# Designing a minibinder against a GFA family protein

How does a small helical protein hold on to a surface where arginines, acidic groups, polar side chains and an aromatic ring lie close together? That is the problem posed by this site, built from strands and loops of a GFA family protein from Pseudomonadota. Each binder side chain must suit its neighbours in shape, charge and hydrogen bonding.

Target sequence: MAAEITGRCLCGDIRFAVAGPMRSRNHCHCESCRRATSSPFTTWFTVARGDLRWTGTPRLHESSPGVRRGFCPRCGSPLSYQTDRRPDDVDLYAASLDDPAGFEPQYHSHWDERVTWVALADHLPRE

Starting binder, 87 residues: GEYSRDEIIAILNALMDEKPSSEEVLQRIAEQVAYIAGVSVETVKEKFSKMSESEIRYILAVLLHRMVSEGYTLEELREKARKLLGV

Structure prediction before any mutation:
């Protein structure tokens, strides 16, 4: 039986467990991702909505029509992204993983929107 | 057979984690890209013979990202795949 993928917010009030595989893994450089995390880029993984369980309840912010961003109401940690265009998917942050050491991103997305004061040396595809 | 969205994602995700230097892996990549683009495997292999491994990986990354993260339909993904191949 494969171990579940687990993670949490900073304070621990909100936790997730995923009983299936990550469907993609990427570094996103888009402006919305930078603003949502106050970071130069963020790292996502995508899971099937049906594989995901929460302990605690993320608060949802509708950042644009059909887009919901989840976060911890106590500590503010961003936790999830969901869009009506992909109703069966949830995006979660790799930085929230309980065991981040084994995480391997596959590609960069929105590379042209990156901030250049962060120098990156990997050889991943830059979409 | 006809692949579902979930099956296409699973196959593309697995292929992203493979090394495209083996002939077996390149064949599987060509089969999946041909299915998406609606062209023959031979057409895709001919295009790939003119590409580096990095260019082939880029095509996979684009297709995976558009399907998973941008919510492309198969029809939209097909148009994108054809453009990337130049067909």
């Amino acid at each position: 039986m494969a171990a579940e993928i687990t993670g949490r917010c900073l304070c621990g009030d909100i936790r997730f467990a995923v009983a299936g595989p990550m469907r993609s893994r990427n570094h996103c450089h888009c402006e919305s991702c930078r603003r949502a995390t106050s970071s130069p880029f963020t790292t996502w993984f995508t899971v099937a909505r049906g594989d995901l369980r929460w302990t605690g309840t993320p608060r949802l912010h509708e950042s644009s029509p059909g887009v919901r961003r989840g976060f911890c109401p106590r500590c503010g940690s961003p936790l999830s992204y969901q869009t009506d265009r992909r109703p069966d998917d949830v995006d979660l942050y790799a930085a929230s993983l309980d065991d981040p050491a084994g995480f391997e991103p596959q590609y960069h997305s929105h590379w042209d929107e990156r901030v250049t004061w962060v120098a990156l040396a990997d050889h991943l595809p830059r979409e | 057979g006809e692949y579902s969205r979930d099956e296409i994602i699973a196959i593309l995700n697995a292929l992203m984690d493979e090394k495209p230097s083996s002939e077996e892996v390149l064949q599987r990549i060509a089969e999946q890209v041909a299915y998406i683009a609606g062209v023959s495997v031979e057409t895709v292999k001919e295009k790939f013979s003119k590409m580096s491994e990095s260019e082939i990986r880029y095509i996979l990354a684009v297709l995976l990202h558009r399907m998973v993260s941008e919510g492309y339909t198969l029809e939209e993904l097909r148009e994108k795949a054809r453009k990337l191949l130049g067909v």

All structures and outcomes here are computed, and none comes from an experiment.

The binder meets the target mainly through helices 1 and 4. Helix 1 lies by target Met22, Arg23, Arg25 and Gln106, while helix 4 runs across target Ser24, Tyr107 and the neighbouring loops. Each variant makes one edit to the incumbent, the best design so far, and is judged against it.

## Variant 1: S69K

Will S69K let the binder engage the target more strongly?

Prediction: Yes, more strongly. Binder Ser69, in helix 4, hydrogen-bonds to target Arg86 through its backbone. Lysine keeps that bond and adds a salt bridge with target Asp91. Its long, positively charged side chain probably helps by reaching an acid that serine leaves unpaired. S69K is carried forward in the new incumbent.

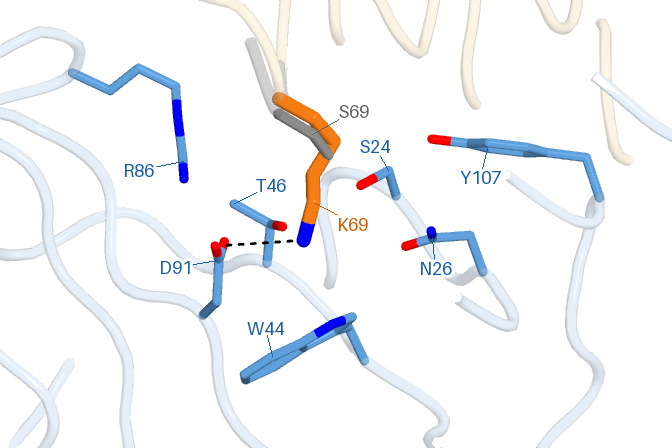
S69K among target residues including Asn26, Arg86 and Asp91, with the old side chain gray, the new one orange and the target's residues blue. In every panel, a dashed line is a polar contact in that particular model; the description keeps to bonds found in a majority of the models.

## Variant 2: L12M

Is L12M likely to make the binder stickier toward the target?

Prediction: No, likely unchanged. Neither leucine nor methionine at this helix 1 position makes a lasting contact with the target. Binder His65 picks up a contact with target Glu127, without apparent benefit. The incumbent stays.

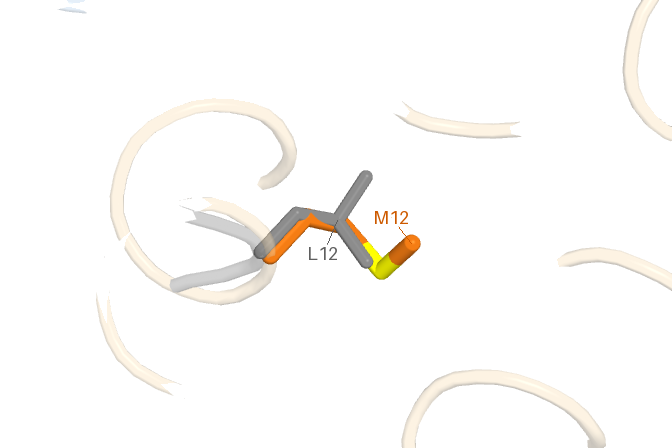
L12M, with no target residue near enough to be drawn.

## Variant 3: S21L

Should we worry that S21L might wreck binding?

Prediction: No, it seems to leave binding alone. Binder position 21 sits in a loop, where neither serine nor the greasier leucine engages the target. Elsewhere, binder His65 gains contact with target Glu127 and binder Asn13 stops resting against target Arg23. Ser21 is retained.

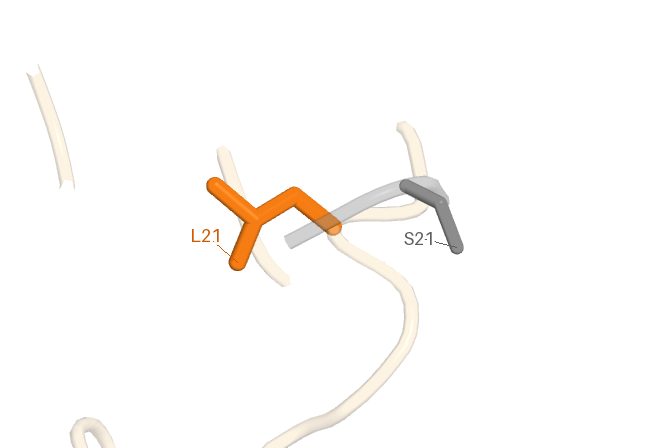
S21L, with no target residue within drawing range.

## Variant 4: K69V

Does K69V make the binder bind the target better?

Prediction: No, it binds worse. Valine preserves the backbone hydrogen bond to target Arg86 but, being short and uncharged, loses the salt bridge with target Asp91. Serine, lysine and valine all make the backbone bond, so the charge pair is the likely source of lysine's advantage. Lys69 stays.

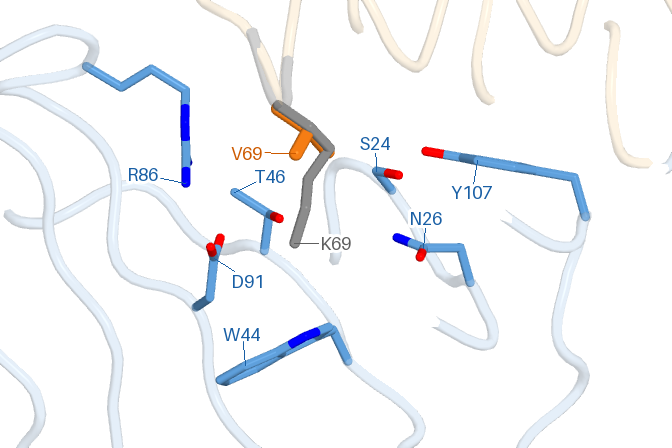
K69V near target Asn26, Thr46, Arg86 and Asp91.

## Variant 5: E70F

Does E70F give a better binder, a worse binder or an equivalent one?

Prediction: A worse binder. Binder Glu70, at the end of helix 4, only grazes target Arg85 and Arg86 in this incumbent, and phenylalanine grazes Arg86 alone. Binder Lys69 gains hydrogen bonds to target Asn26 and Thr46, while binder Leu64 loses touch with target Ser24. These shifts do not clearly explain the decline, though a hydrophobic ring may be ill suited to this polar edge. Glu70 is kept.

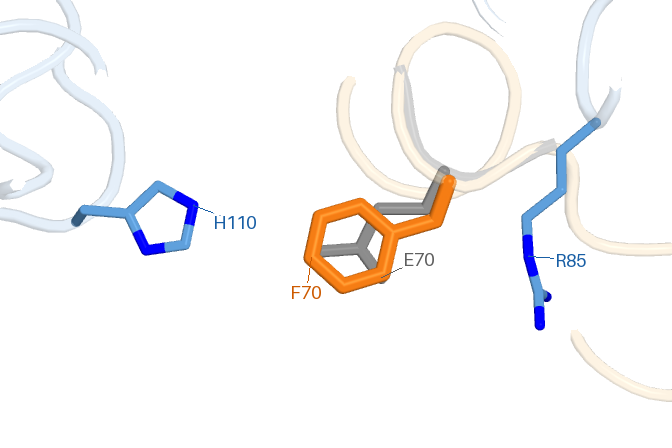
E70F with target Arg85 and His110.

## Variant 6: L64F

Will L64F let the binder engage the target more strongly?

Prediction: Yes, more strongly. In the incumbent, Leu64 of helix 4 rests against target Ser24. Phenylalanine reaches both Ser24 and target Tyr107, suggesting that its broad ring fills the space better.

The surroundings adjust too. Binder Asn13 gains a hydrogen bond to the backbone of target Arg23, binder Lys69 gains one to target Asn26, and binder His65 meets target Glu127. Binder Val68 gives up its contact with target Thr46 and its backbone bond to target Arg86. L64F joins S69K in the new incumbent.

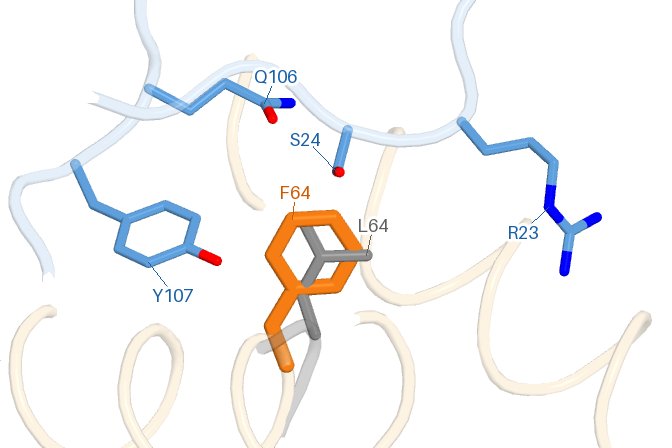
L64F beside target Arg23, Ser24, Gln106 and Tyr107.

## Variant 7: E70R

Is E70R likely to make the binder stickier toward the target?

Prediction: No, likely unchanged. Binder Glu70 now hydrogen-bonds to target Arg85 through its backbone, and arginine does the same. A main-chain bond needs no particular side-chain charge, which may be why the reversal is tolerated. The incumbent stands.

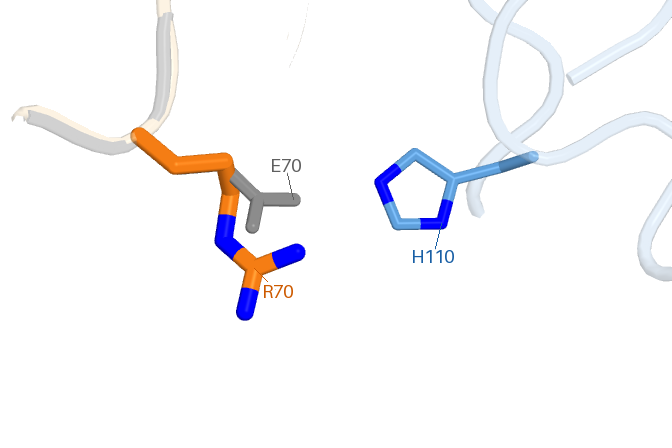
E70R with target His110.

## Variant 8: K19F

Is there reason to fear that K19F will damage binding?

Prediction: No, binding appears unaffected. Lys19 lies in a binder loop with no persistent target contact, and the aromatic replacement finds none either. Lys19 remains.

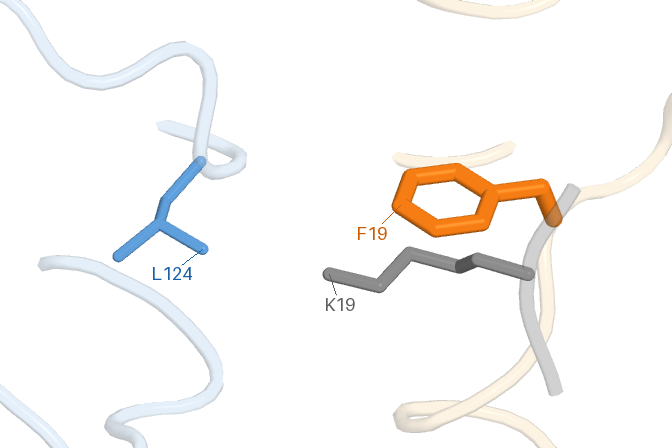
K19F with target Leu124.

## Variant 9: V68Y

Does V68Y improve binding to the target?

Prediction: No, it binds worse. Binder Val68, in helix 4, sits against target Ser24. Tyrosine keeps that contact, extends to target Arg23 and Asp89, and hydrogen-bonds to Asp89. Binder Lys69 also gains contacts with target Ser24 and Arg86.

However, binder Asp6 loses its salt bridge with target Arg23, binder Asn13 loses its bond to the backbone of target Met22, and binder Glu70 approaches the like-charged target Glu127. The large ring seems to win local contacts at the expense of helix 1. Val68 is kept.

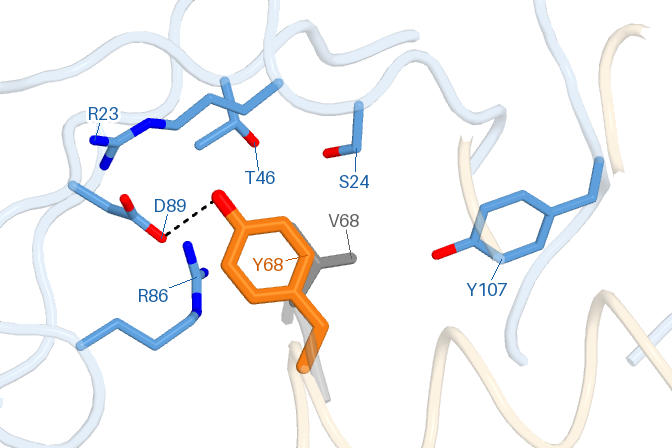
V68Y among target residues including Arg23, Ser24 and Asp89.

## Variant 10: M16F

With M16F, is the binder better, worse or equivalent?

Prediction: A much worse binder. Met16, in helix 1, lies against target Gln106 and Tyr107. Phenylalanine touches both and also target Pro125, and binder Val68 regains its backbone bond to target Arg86. Yet binder Asn13 loses its backbone hydrogen bond to target Gln106. A rigid ring may disturb a fit that flexible methionine accommodates. Met16 stays.

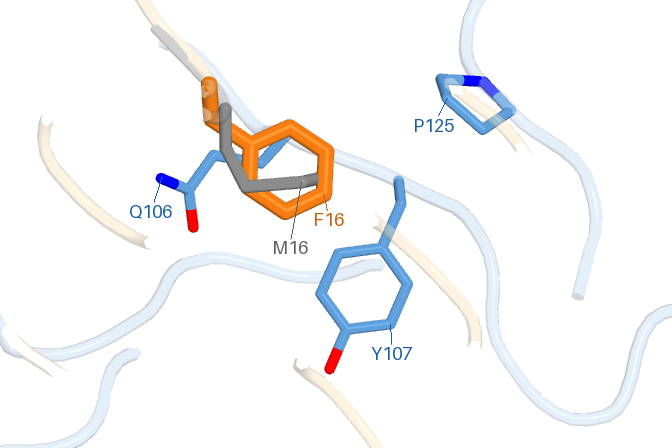
M16F beside target Gln106, Tyr107 and Pro125.

## Variant 11: N13E

Will N13E let the binder engage the target more strongly?

Prediction: No, far less strongly. Binder Asn13, in helix 1, hydrogen-bonds to the backbone of target Met22 and Arg23, and to target Gln106 through both side chain and backbone. With glutamate, the binder cannot be placed reliably, so its new contacts are unknown. Asparagine's amide both donates and accepts hydrogen bonds, whereas the longer, charged glutamate only accepts, which plausibly breaks this network. Asn13 is retained.

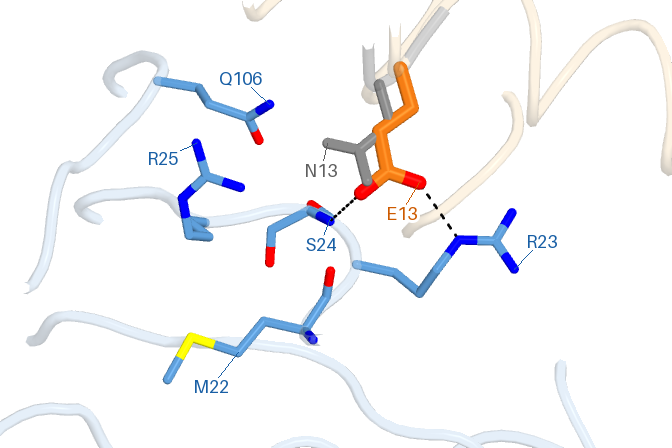
N13E near target Met22, Arg23 and Gln106.

## Variant 12: H65F

Is H65F likely to make the binder stickier toward the target?

Prediction: No, likely less sticky. Binder His65, in helix 4, hydrogen-bonds to target Tyr107 and nestles against target Tyr107, Ser109 and Glu127. Phenylalanine keeps the packing and adds target His110, but its ring cannot make the hydrogen bond. Binder Ala61 also loses contact with target Tyr107. Histidine's polar ring therefore seems the better match, and it stays.

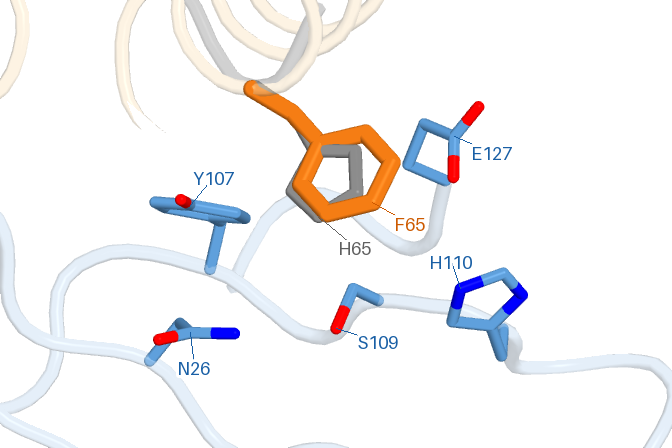
H65F among target residues including Tyr107, Ser109, His110 and Glu127.

## Variant 13: E70D

Should we worry that E70D might wreck binding?

Prediction: No, it seems to leave binding alone. The shorter acid preserves the backbone hydrogen bond to target Arg85. Binder position 70 appears to accept polar side chains of either charge, although phenylalanine fared worse in an earlier incumbent. Glu70 remains.

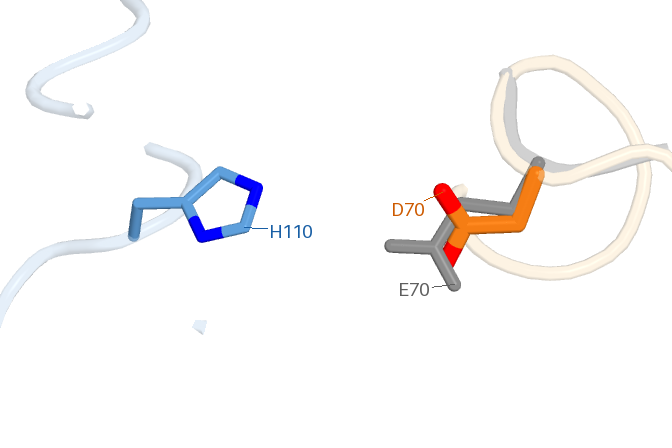
E70D with target His110.

## Variant 14: R66E

Does R66E make the binder bind the target better?

Prediction: No, it binds far worse. Binder Arg66, in helix 4, forms a salt bridge with target Glu127. Glutamate holds no stable target contact. The edit removes an attraction and puts a negative charge where the target also offers one, which probably accounts for the large loss. Arg66 stays.

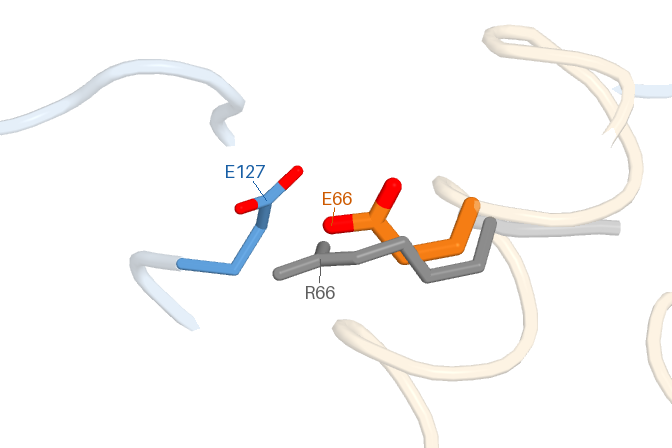
R66E with target Glu127.

## Variant 15: R5W

Does R5W give a better binder, a worse binder or an equivalent one?

Prediction: A worse binder. Binder Arg5, early in helix 1, pairs with target Asp89 while lying near the like-charged target Arg23. Tryptophan removes both interactions and finds no lasting partner. Binder Val68 also loses contact with target Ser24, while binder Lys69 settles against target Arg86. The salt bridge seems to be worth the nearby repulsion, and Arg5 is kept.

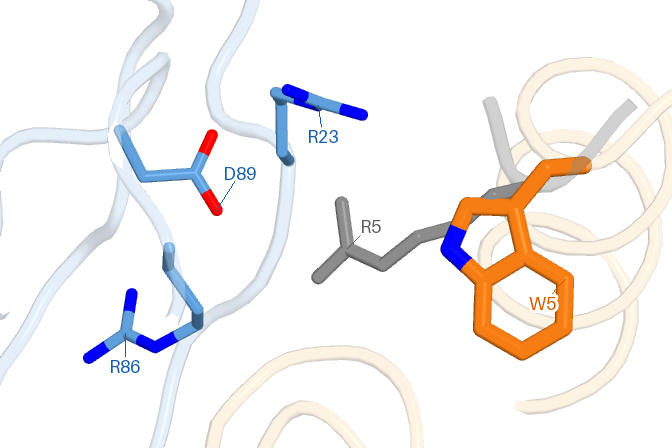
R5W near target Arg23, Arg86 and Asp89.

## Variant 16: F64E

Will F64E let the binder engage the target more strongly?

Prediction: No, far less strongly. Like binder Phe64, glutamate touches target Ser24 and Tyr107, and it adds a hydrogen bond to Ser24. Binder Val68 recovers its contacts with target Thr46 and Arg86, but binder Asn13 loses its bond to the backbone of target Arg23. Shielding a carboxylate from water without a charged partner is costly, which may explain why both leucine and phenylalanine seem better suited here. Phe64 stays.

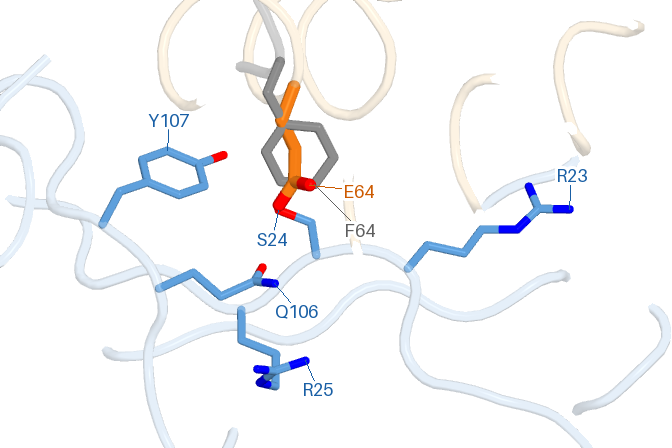
F64E beside target residues including Arg23, Ser24 and Tyr107.

## Variant 17: K19I

Is K19I likely to make the binder stickier toward the target?

Prediction: No, likely unchanged. Isoleucine, like lysine and phenylalanine, makes no sustained target contact from this binder loop. Added hydrophobic surface apparently has nothing to grip, and the incumbent stands.

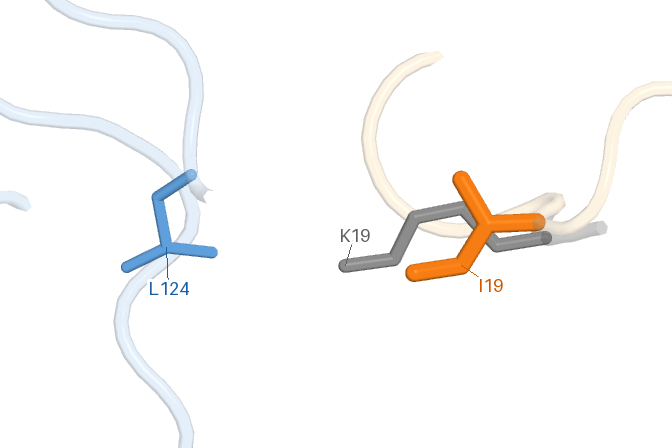
K19I with target Leu124.

## Variant 18: M16N

Is there reason to fear that M16N will damage binding?

Prediction: Yes, binding is expected to worsen. Binder Met16 touches target Gln106 and Tyr107, but the shorter, polar asparagine reaches only Gln106. With phenylalanine also unfavorable, this position seems to need nonpolar reach without a bulky ring. Met16 is retained.

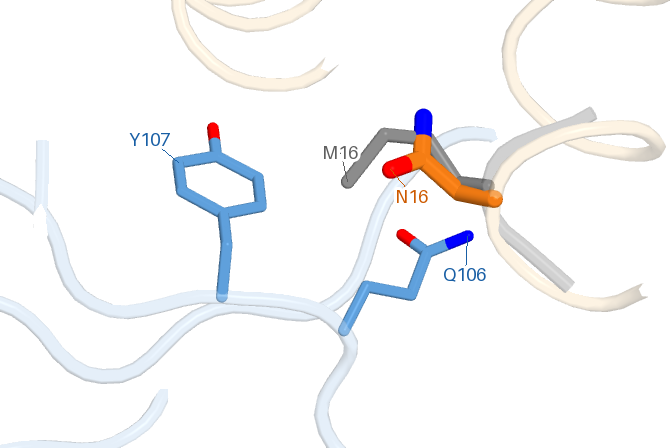
M16N beside target Gln106 and Tyr107.

## The resulting design

The best design overall is variant 6, which carries S69K and L64F. It is predicted to bind far better than the starting binder, and its interface is modelled with confidence.

Final sequence: GEYSRDEIIAILNALMDEKPSSEEVLQRIAEQVAYIAGVSVETVKEKFSKMSESEIRYILAVLFHRMVKEGYTLEELREKARKLLGV

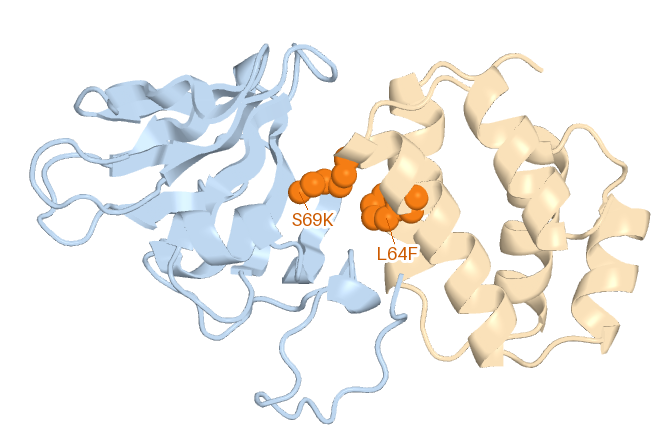
The whole final complex, with the target pale blue, the binder pale orange and the side chains changed from the start, L64F and S69K, as orange spheres.

## What this target wants from a binder

The predictions favor a close fit around target Ser24, Gln106 and Tyr107. On the binder, that means an aromatic ring at position 64, flexible methionine at 16, compact valine at 68 and hydrogen-bonding histidine at 65. Binder Asn13 supplies the amide that links target Gln106 with the backbone of target Met22 and Arg23.

Around this centre, they favor positive side chains facing the target's acids: binder Arg5 with target Asp89, binder Arg66 with target Glu127, and binder Lys69 with target Asp91. Binder Asp6 and Asp17 pair with target Arg23 and Arg25, although no variant tests them directly.

The predictions argue against glutamate at binder positions 13, 64 and 66, and against shortening positions 16 or 69. They also disfavor the rings tried at 5, 16, 65, 68 and 70, even where those add contacts. Binder position 70 tolerates either charge, and the edits at 12, 19 and 21, which have no lasting hold on the target, bring no predicted gain.